Reading an antibody interface on an ASCH domain-containing protein

A glutamate sat in a short loop of the target, between an alanine and a serine, with three antibody loops gathered around it. Other acidic residues lay on either side, along with a few aromatic rings. This surface belonged to an ASCH domain-containing protein from unclassified Candidatus Gracilibacteria, and the binder was an antibody Fv. Every complex we will look at was a model, and every binding outcome a prediction drawn from it, with nothing measured.

The target sequence was: MRTYLLNVQEPYKTFILNGEKTFEGRLNKGKFAEMKVGDFLKLENTREKFEIISKNIFANFSKMMENLGFEKVIPDAESIDDAVNNVYYKFYSPEDEKKFGVVAIEIKKI

The starting antibody was: VH: QVQLVQSGAEVKKPGASVKVSCKASGYNVTNWPLHWVRQAPGQGLEWMGRIVLNSGNTKYAPRLQDRVTMTRDTSTSTVYMELSSLRSEDTAVYYCASGEEVMEYWGQGTTVTVSS VL: DVVMTQSPLSLPVTLGQPASISCKSSQSFLYSNGIERFNWFQQRPGQSPRRLIYQASKRSPGVPDRFSGSGSGTDFTLKISRVEAEDVGVYYCLQNYFGLRLFGQGTRLEIK

The predicted pose of the binder on its target:
Amino acid sequence: MRTYLLNVQEPYKTFILNGEKTFEGRLNKGKFAEMKVGDFLKLENTREKFEIISKNIFANFSKMMENLGFEKVIPDAESIDDAVNNVYYKFYSPEDEKKFGVVAIEIKKI
Amino acid sequence: QVQLVQSGAEVKKPGASVKVSCKASGYNVTNWPLHWVRQAPGQGLEWMGRIVLNSGNTKYAPRLQDRVTMTRDTSTSTVYMELSSLRSEDTAVYYCASGEEVMEYWGQGTTVTVSS
Amino acid sequence: DVVMTQSPLSLPVTLGQPASISCKSSQSFLYSNGIERFNWFQQRPGQSPRRLIYQASKRSPGVPDRFSGSGSGTDFTLKISRVEAEDVGVYYCLQNYFGLRLFGQGTRLEIK
């Protein structure tokens, strides 16, 4: 069992801590591709620890949010398109999205 | 073409409940959040909350969260806003609003009058 | 509580002259999410509200280019370069703050 340390920007850190955001979506590469159900997450500069309780792979962020409910991933988004274009594409390129696909990890506070 | 069509005017007594409907039609409306916004006579706009039609997930304004309930019927693309324990201060026009971006489309409004 | 404060609350304007409406939020994030979720609405007499501006500065489809929005952080401005008769109404700012939608109290624009 591994524990991963994540740096998550506001407001999404607050949403994780208050239980509104139950899924973390990332490119399916690096440590996010390696994470497994039963592993743990810690958020930087917090005490809280979370268990990974599900992991799903999607072709892109739009499909991820259609399937999971965008409000569980990006709770303050105006829509799926807002979350993709104005949140995810600020951090990721569409080329990388196509290349790696997307992983959604469901988290539960311990 | 996106349309939001609301139910007709209501007259209620203090202490009663009111349930206002908003039927959404047009492409892809089920993934958009649908907001409820009210406006008391001569006053400004007050956001009450929103529901996502597809998931049924809600978020309410803190001032109203103990009295407001939003629900939906996905088969008819209709959402409902129910406000309980009505007071005279709840007299207002109630709007539903939705869109791919912030409240692009608005319903025609539903007048709710609370009087003894 | 986050408070949205509009000024002025009443704005009499001569036809053809510019108008400017300010909206200030009592809170900003220490970390920006990179998007200004700040919007402007117009409500003409007897009508439902109409979105004018979203994301601080983007005009909604069909909104004339005499309307412009600007600002960042806690301070936002709606400008009308030349006021026309159909611009009479009440203007509201709206902020999306942690998923809560917070309206300003409104600015009534009138032709004097």

I will mark binder residues HC or LC, for heavy and light chain, numbered sequentially along each chain. Residues without a prefix belong to the target, where our glutamate was E78. Each step changed the parent, meaning the best design up to that point.

We began with LC G99Y in CDR-L3, and predicted affinity decreased sharply. The glycine had only grazed D76, whereas the tyrosine lay against E20. Meanwhile D76 lost both its salt bridge with LC R37 and its backbone hydrogen bond with LC N96. The bulky ring probably disturbed the fit around that aspartate, and the parent stayed.

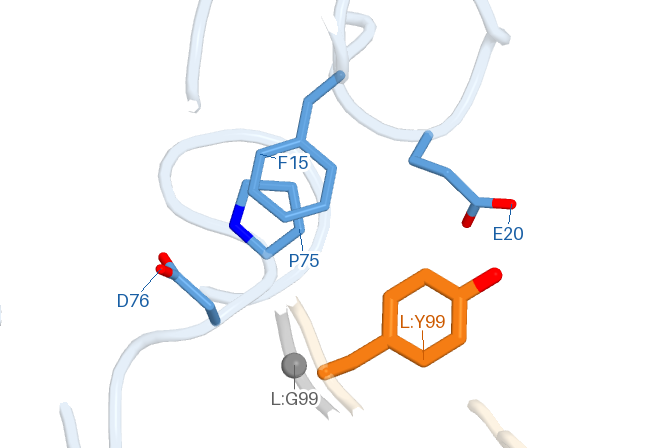
LC G99Y is shown near target F15, E20, P75 and D76, with the old side chain gray, the new one orange and target residues blue. In every panel, a dashed line is a polar contact in that particular model; the text follows the consensus of the predictions, so the two can differ.

LC R101Q, in the same loop, was predicted to bind more weakly. The arginine had formed a salt bridge with E78, while the shorter, neutral glutamine made no lasting contact. LC R37 came to rest against E78, but apparently could not compensate, so arginine remained.

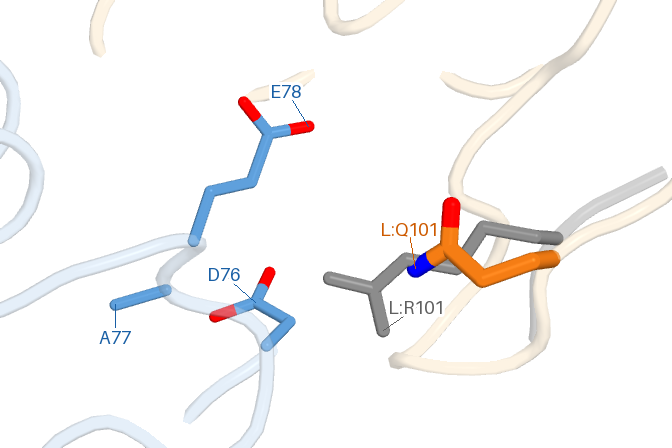
LC R101Q is shown with target D76, A77 and E78.

HC N31P, in CDR-H1, left predicted affinity about the same. Asparagine had packed against I80, and proline merely brushed I80 and F70. That packing seemed to contribute little, and the change was not kept.

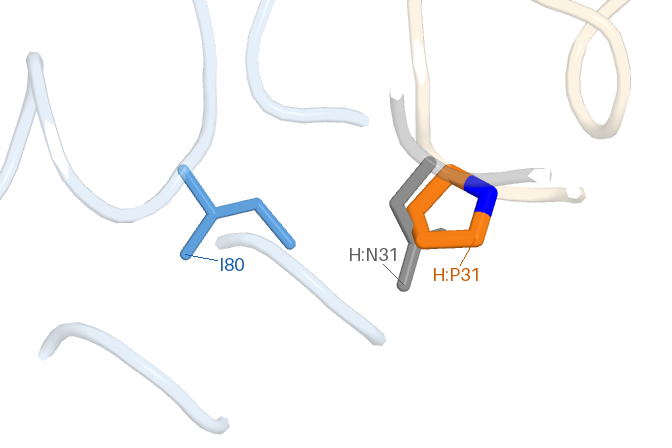
HC N31P is shown beside target I80.

The pair HC G99D/LC R101K gave a poorer predicted binder and was dropped. Lysine preserved the salt bridge with E78, and the CDR-H3 aspartate, like the glycine before it, hardly touched that residue. HC V52 lost its packing on F70, although contacts appeared elsewhere. An extra acid near E78 may have been unwelcome, or lysine an imperfect substitute, but the pair could not tell us which.

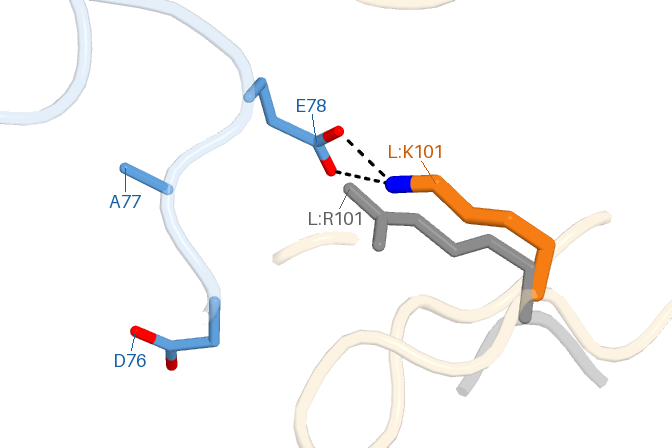
LC R101K is shown with target D76, A77 and E78.

With LC I35L/LC R101L, predicted affinity decreased. In CDR-L1, leucine packed on N86 just as isoleucine had, but the leucine at LC 101 gave up the salt bridge and found nothing in its place. That loss was the likelier cause, though neither change was tried alone. Both were discarded.

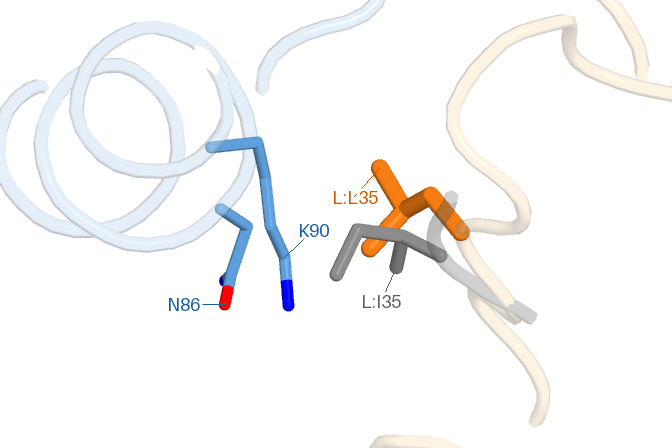
LC I35L is shown with target N86 and K90.

LC R101V was predicted to bind far worse. The salt bridge with E78 vanished, and new hydrogen bonds from HC N57 to E71 and from LC R37 to the D76 backbone did not rescue the design. A short, branched side chain was presumably a poor filler for the space arginine had occupied, so the parent stood.

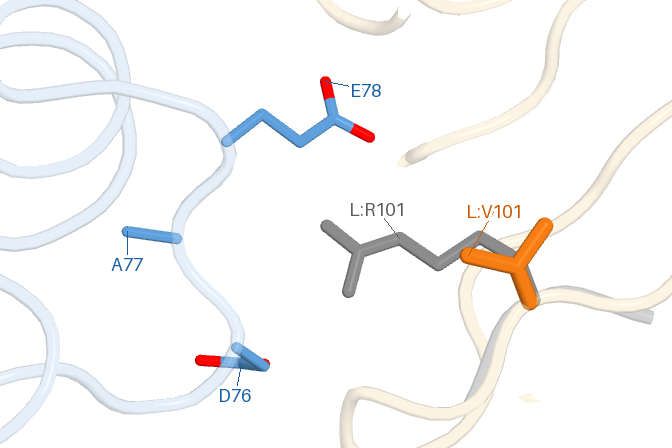
LC R101V is shown with target D76, A77 and E78.

HC E100T, in CDR-H3, was predicted to be harmless. The glutamate had pressed against D81, acid against acid. Threonine removed both the repulsion and the packing while keeping the backbone hydrogen bond to S79. Perhaps the two effects cancelled, and the change was not carried forward.

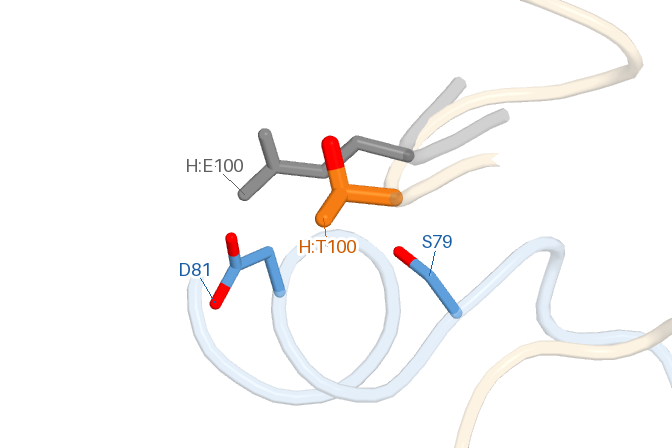
HC E100T is shown with target S79 and D81.

HC N54K, in CDR-H2, was predicted to bind more tightly. Asparagine had scarcely reached E66, but the longer lysine made a hydrogen bond to its backbone. That added reach, with a positive charge on an acidic surface, plausibly explained the gain. This design became the parent.

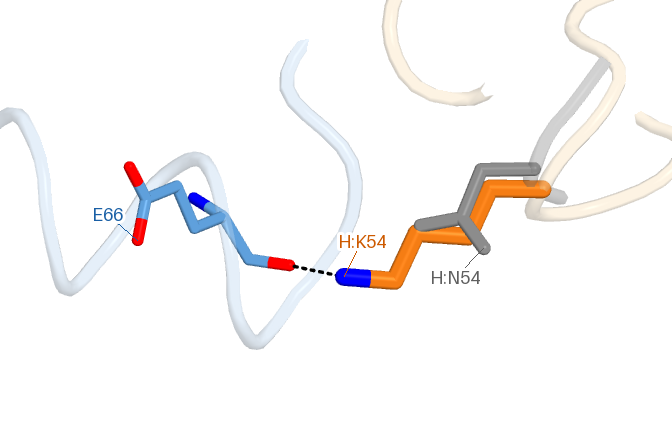
HC N54K is shown beside target E66.

For HC E100K/LC S32G, predicted affinity increased. Lysine kept the backbone bond to S79 and turned the repulsion with D81 into a salt bridge. In CDR-L1, glycine gave up the serine's faint contacts with Q9 and F91. Around N86, LC N33 and LC I35 let go while LC E36 moved in, and HC E101 drew near D81. The charge reversal was an appealing explanation, but the glycine may have contributed too. Both changes went into the parent.

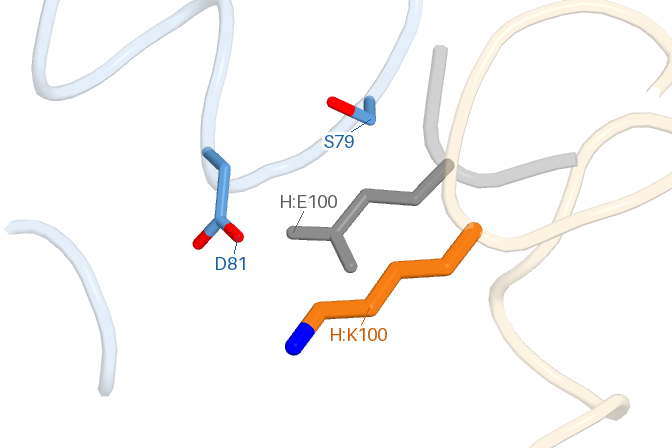
HC E100K is shown with target S79 and D81.

LC E36D/LC R101Y was predicted to bind about as well as the parent. The shorter CDR-L1 acid lost its contact with N86, where LC I35 packed again. Tyrosine exchanged the salt bridge with E78 for packing against it. With no net gain, the pair was set aside.

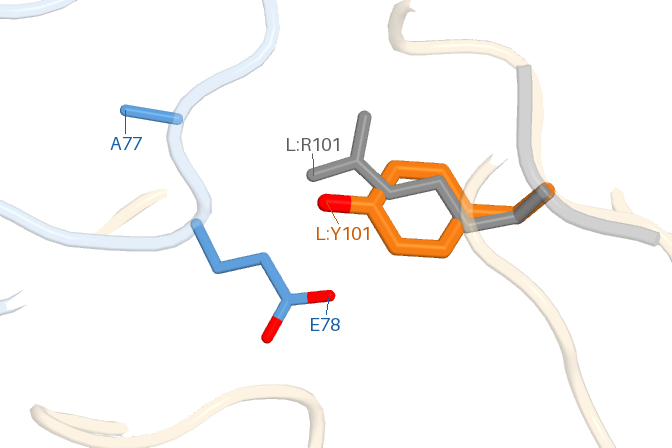
LC R101Y, made together with LC E36D, is shown with target A77 and E78.

LC R101Y on its own also left predicted affinity essentially unchanged. Here the ring only skimmed A77 and E78, while LC Y31 packed on D76 and LC I35 replaced LC E36 against N86. The salt bridge was therefore dispensable in this parent. A large side chain may have filled space that glutamine, leucine and valine could not, although the contacts did not establish that. Arginine stayed for now.

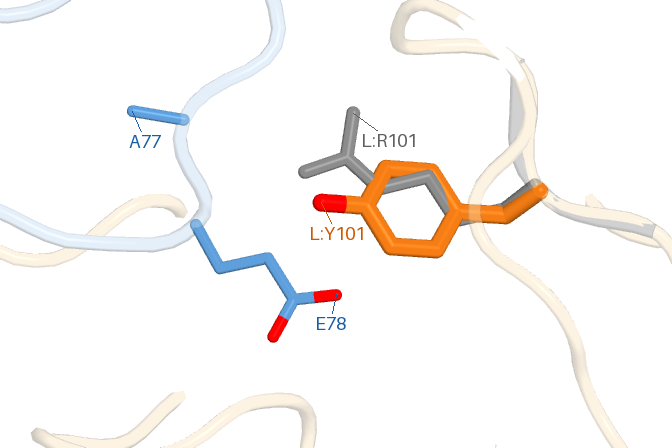
LC R101Y is shown with target A77 and E78.

HC R50S, in CDR-H2, was predicted to be harmful. The arginine had made only glancing contact with E71 and P75, and serine made none, while HC N57 gained a hydrogen bond to E71. Such small differences hardly explained the result. The arginine may have supplied useful charge or supported neighbouring loops, and it was retained.

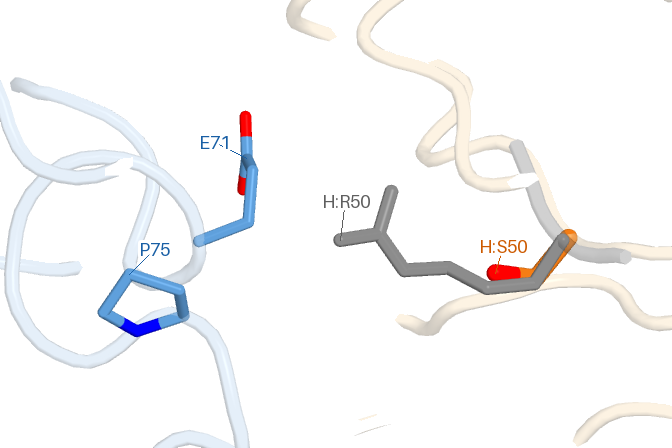
HC R50S is shown with target E71 and P75.

HC E101R/LC Y31F made little difference to predicted affinity. The CDR-H3 arginine removed an acid from the vicinity of D81 but found no partner of its own. In CDR-L1, phenylalanine packed on F91, where tyrosine had packed on P11. As with HC E100T, relieving a repulsion brought no evident reward, and the parent was unchanged.

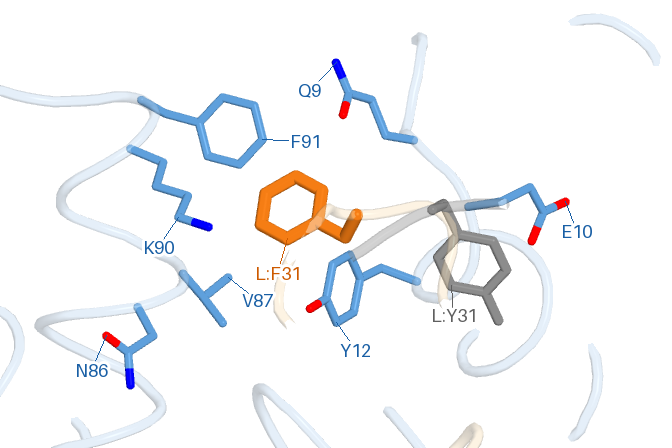
LC Y31F is shown with target Q9, E10, Y12, N86, V87, K90 and F91.

HC P33A/LC R101Y was a better predicted binder. The CDR-H1 proline had packed on F70, whereas alanine packed on E78 and formed a backbone-to-backbone hydrogen bond with it. Proline has no amide hydrogen to donate, so alanine may have freed the backbone for this bond. The antibody shifted on the target, and the tyrosine replaced arginine's salt bridge with a hydrogen bond and packing on E78. HC H35 also bonded to E78 as LC N96 released it, and HC R50 reached the P75 backbone. Since tyrosine alone had been neutral in this parent, the gain appeared to need the alanine, possibly in cooperation with the ring. Both were kept.

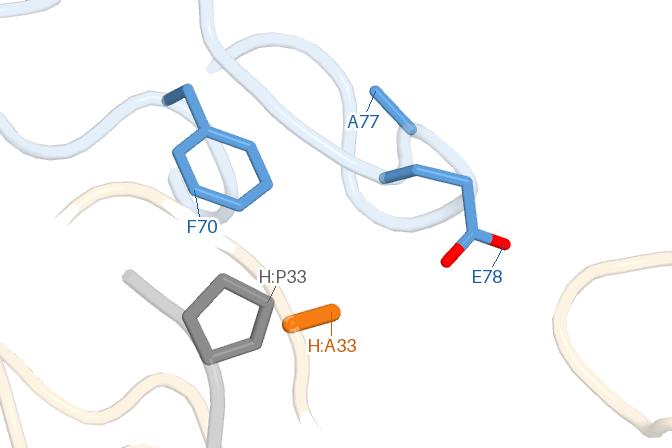
HC P33A is shown with target F70, A77 and E78.

HC V52I, in CDR-H2, was predicted to bind neither better nor worse. Isoleucine packed on F70 and E71 just as valine had. Its extra carbon seemed to add nothing, so valine stayed.

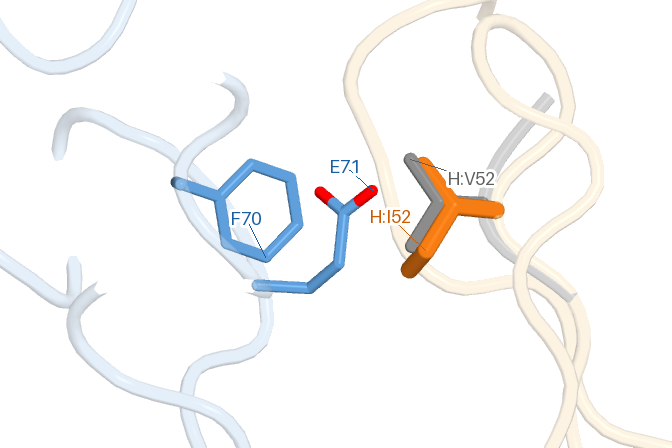
HC V52I is shown with target F70 and E71.

The best design thus carried HC P33A/HC N54K/HC E100K/LC S32G/LC R101Y. It was predicted to bind far more tightly than the starting antibody, and its interface was modelled with confidence.

Its sequence was: VH: QVQLVQSGAEVKKPGASVKVSCKASGYNVTNWALHWVRQAPGQGLEWMGRIVLKSGNTKYAPRLQDRVTMTRDTSTSTVYMELSSLRSEDTAVYYCASGKEVMEYWGQGTTVTVSS VL: DVVMTQSPLSLPVTLGQPASISCKSSQSFLYGNGIERFNWFQQRPGQSPRRLIYQASKRSPGVPDRFSGSGSGTDFTLKISRVEAEDVGVYYCLQNYFGLYLFGQGTRLEIK

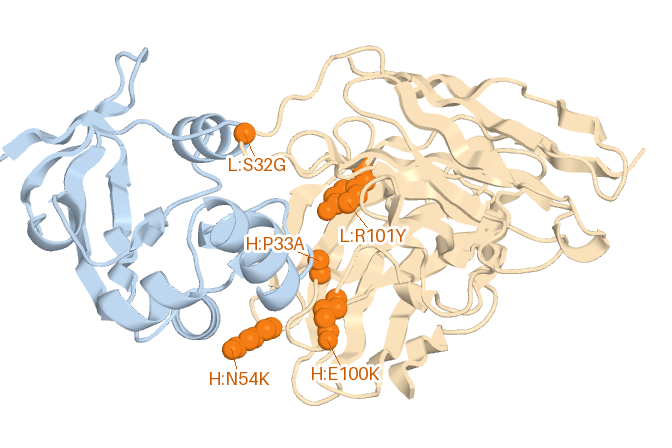
The whole final complex is shown with the target pale blue, the binder pale orange and the side chains that differ from the start as orange spheres.

So what did this target want? The predictions favored a binder that enclosed the loop from P75 to S79, above all E78. That meant alanine at HC 33 with its backbone available, a hydrogen bond from HC H35, packing from HC V102, and a large side chain at LC 101, either arginine or, alongside that alanine, tyrosine. Next door, D76 was held by LC R37, LC N96 and LC Y31.

Around this centre, the predictions favored long, basic side chains that reached a partner: HC R50 to the P75 backbone, HC K54 to the E66 backbone and, with its credit shared, HC K100 to D81. HC K59 also paired with E20. Valine was enough at HC 52 against F70, while LC F98 and CDR-L1 covered the regions around P11 and N86. The changes to avoid were a bulky ring at LC 99, glutamine or aliphatic residues at LC 101, and trimming HC 50 to serine. Removing a nearby acid without making a new contact brought no predicted benefit.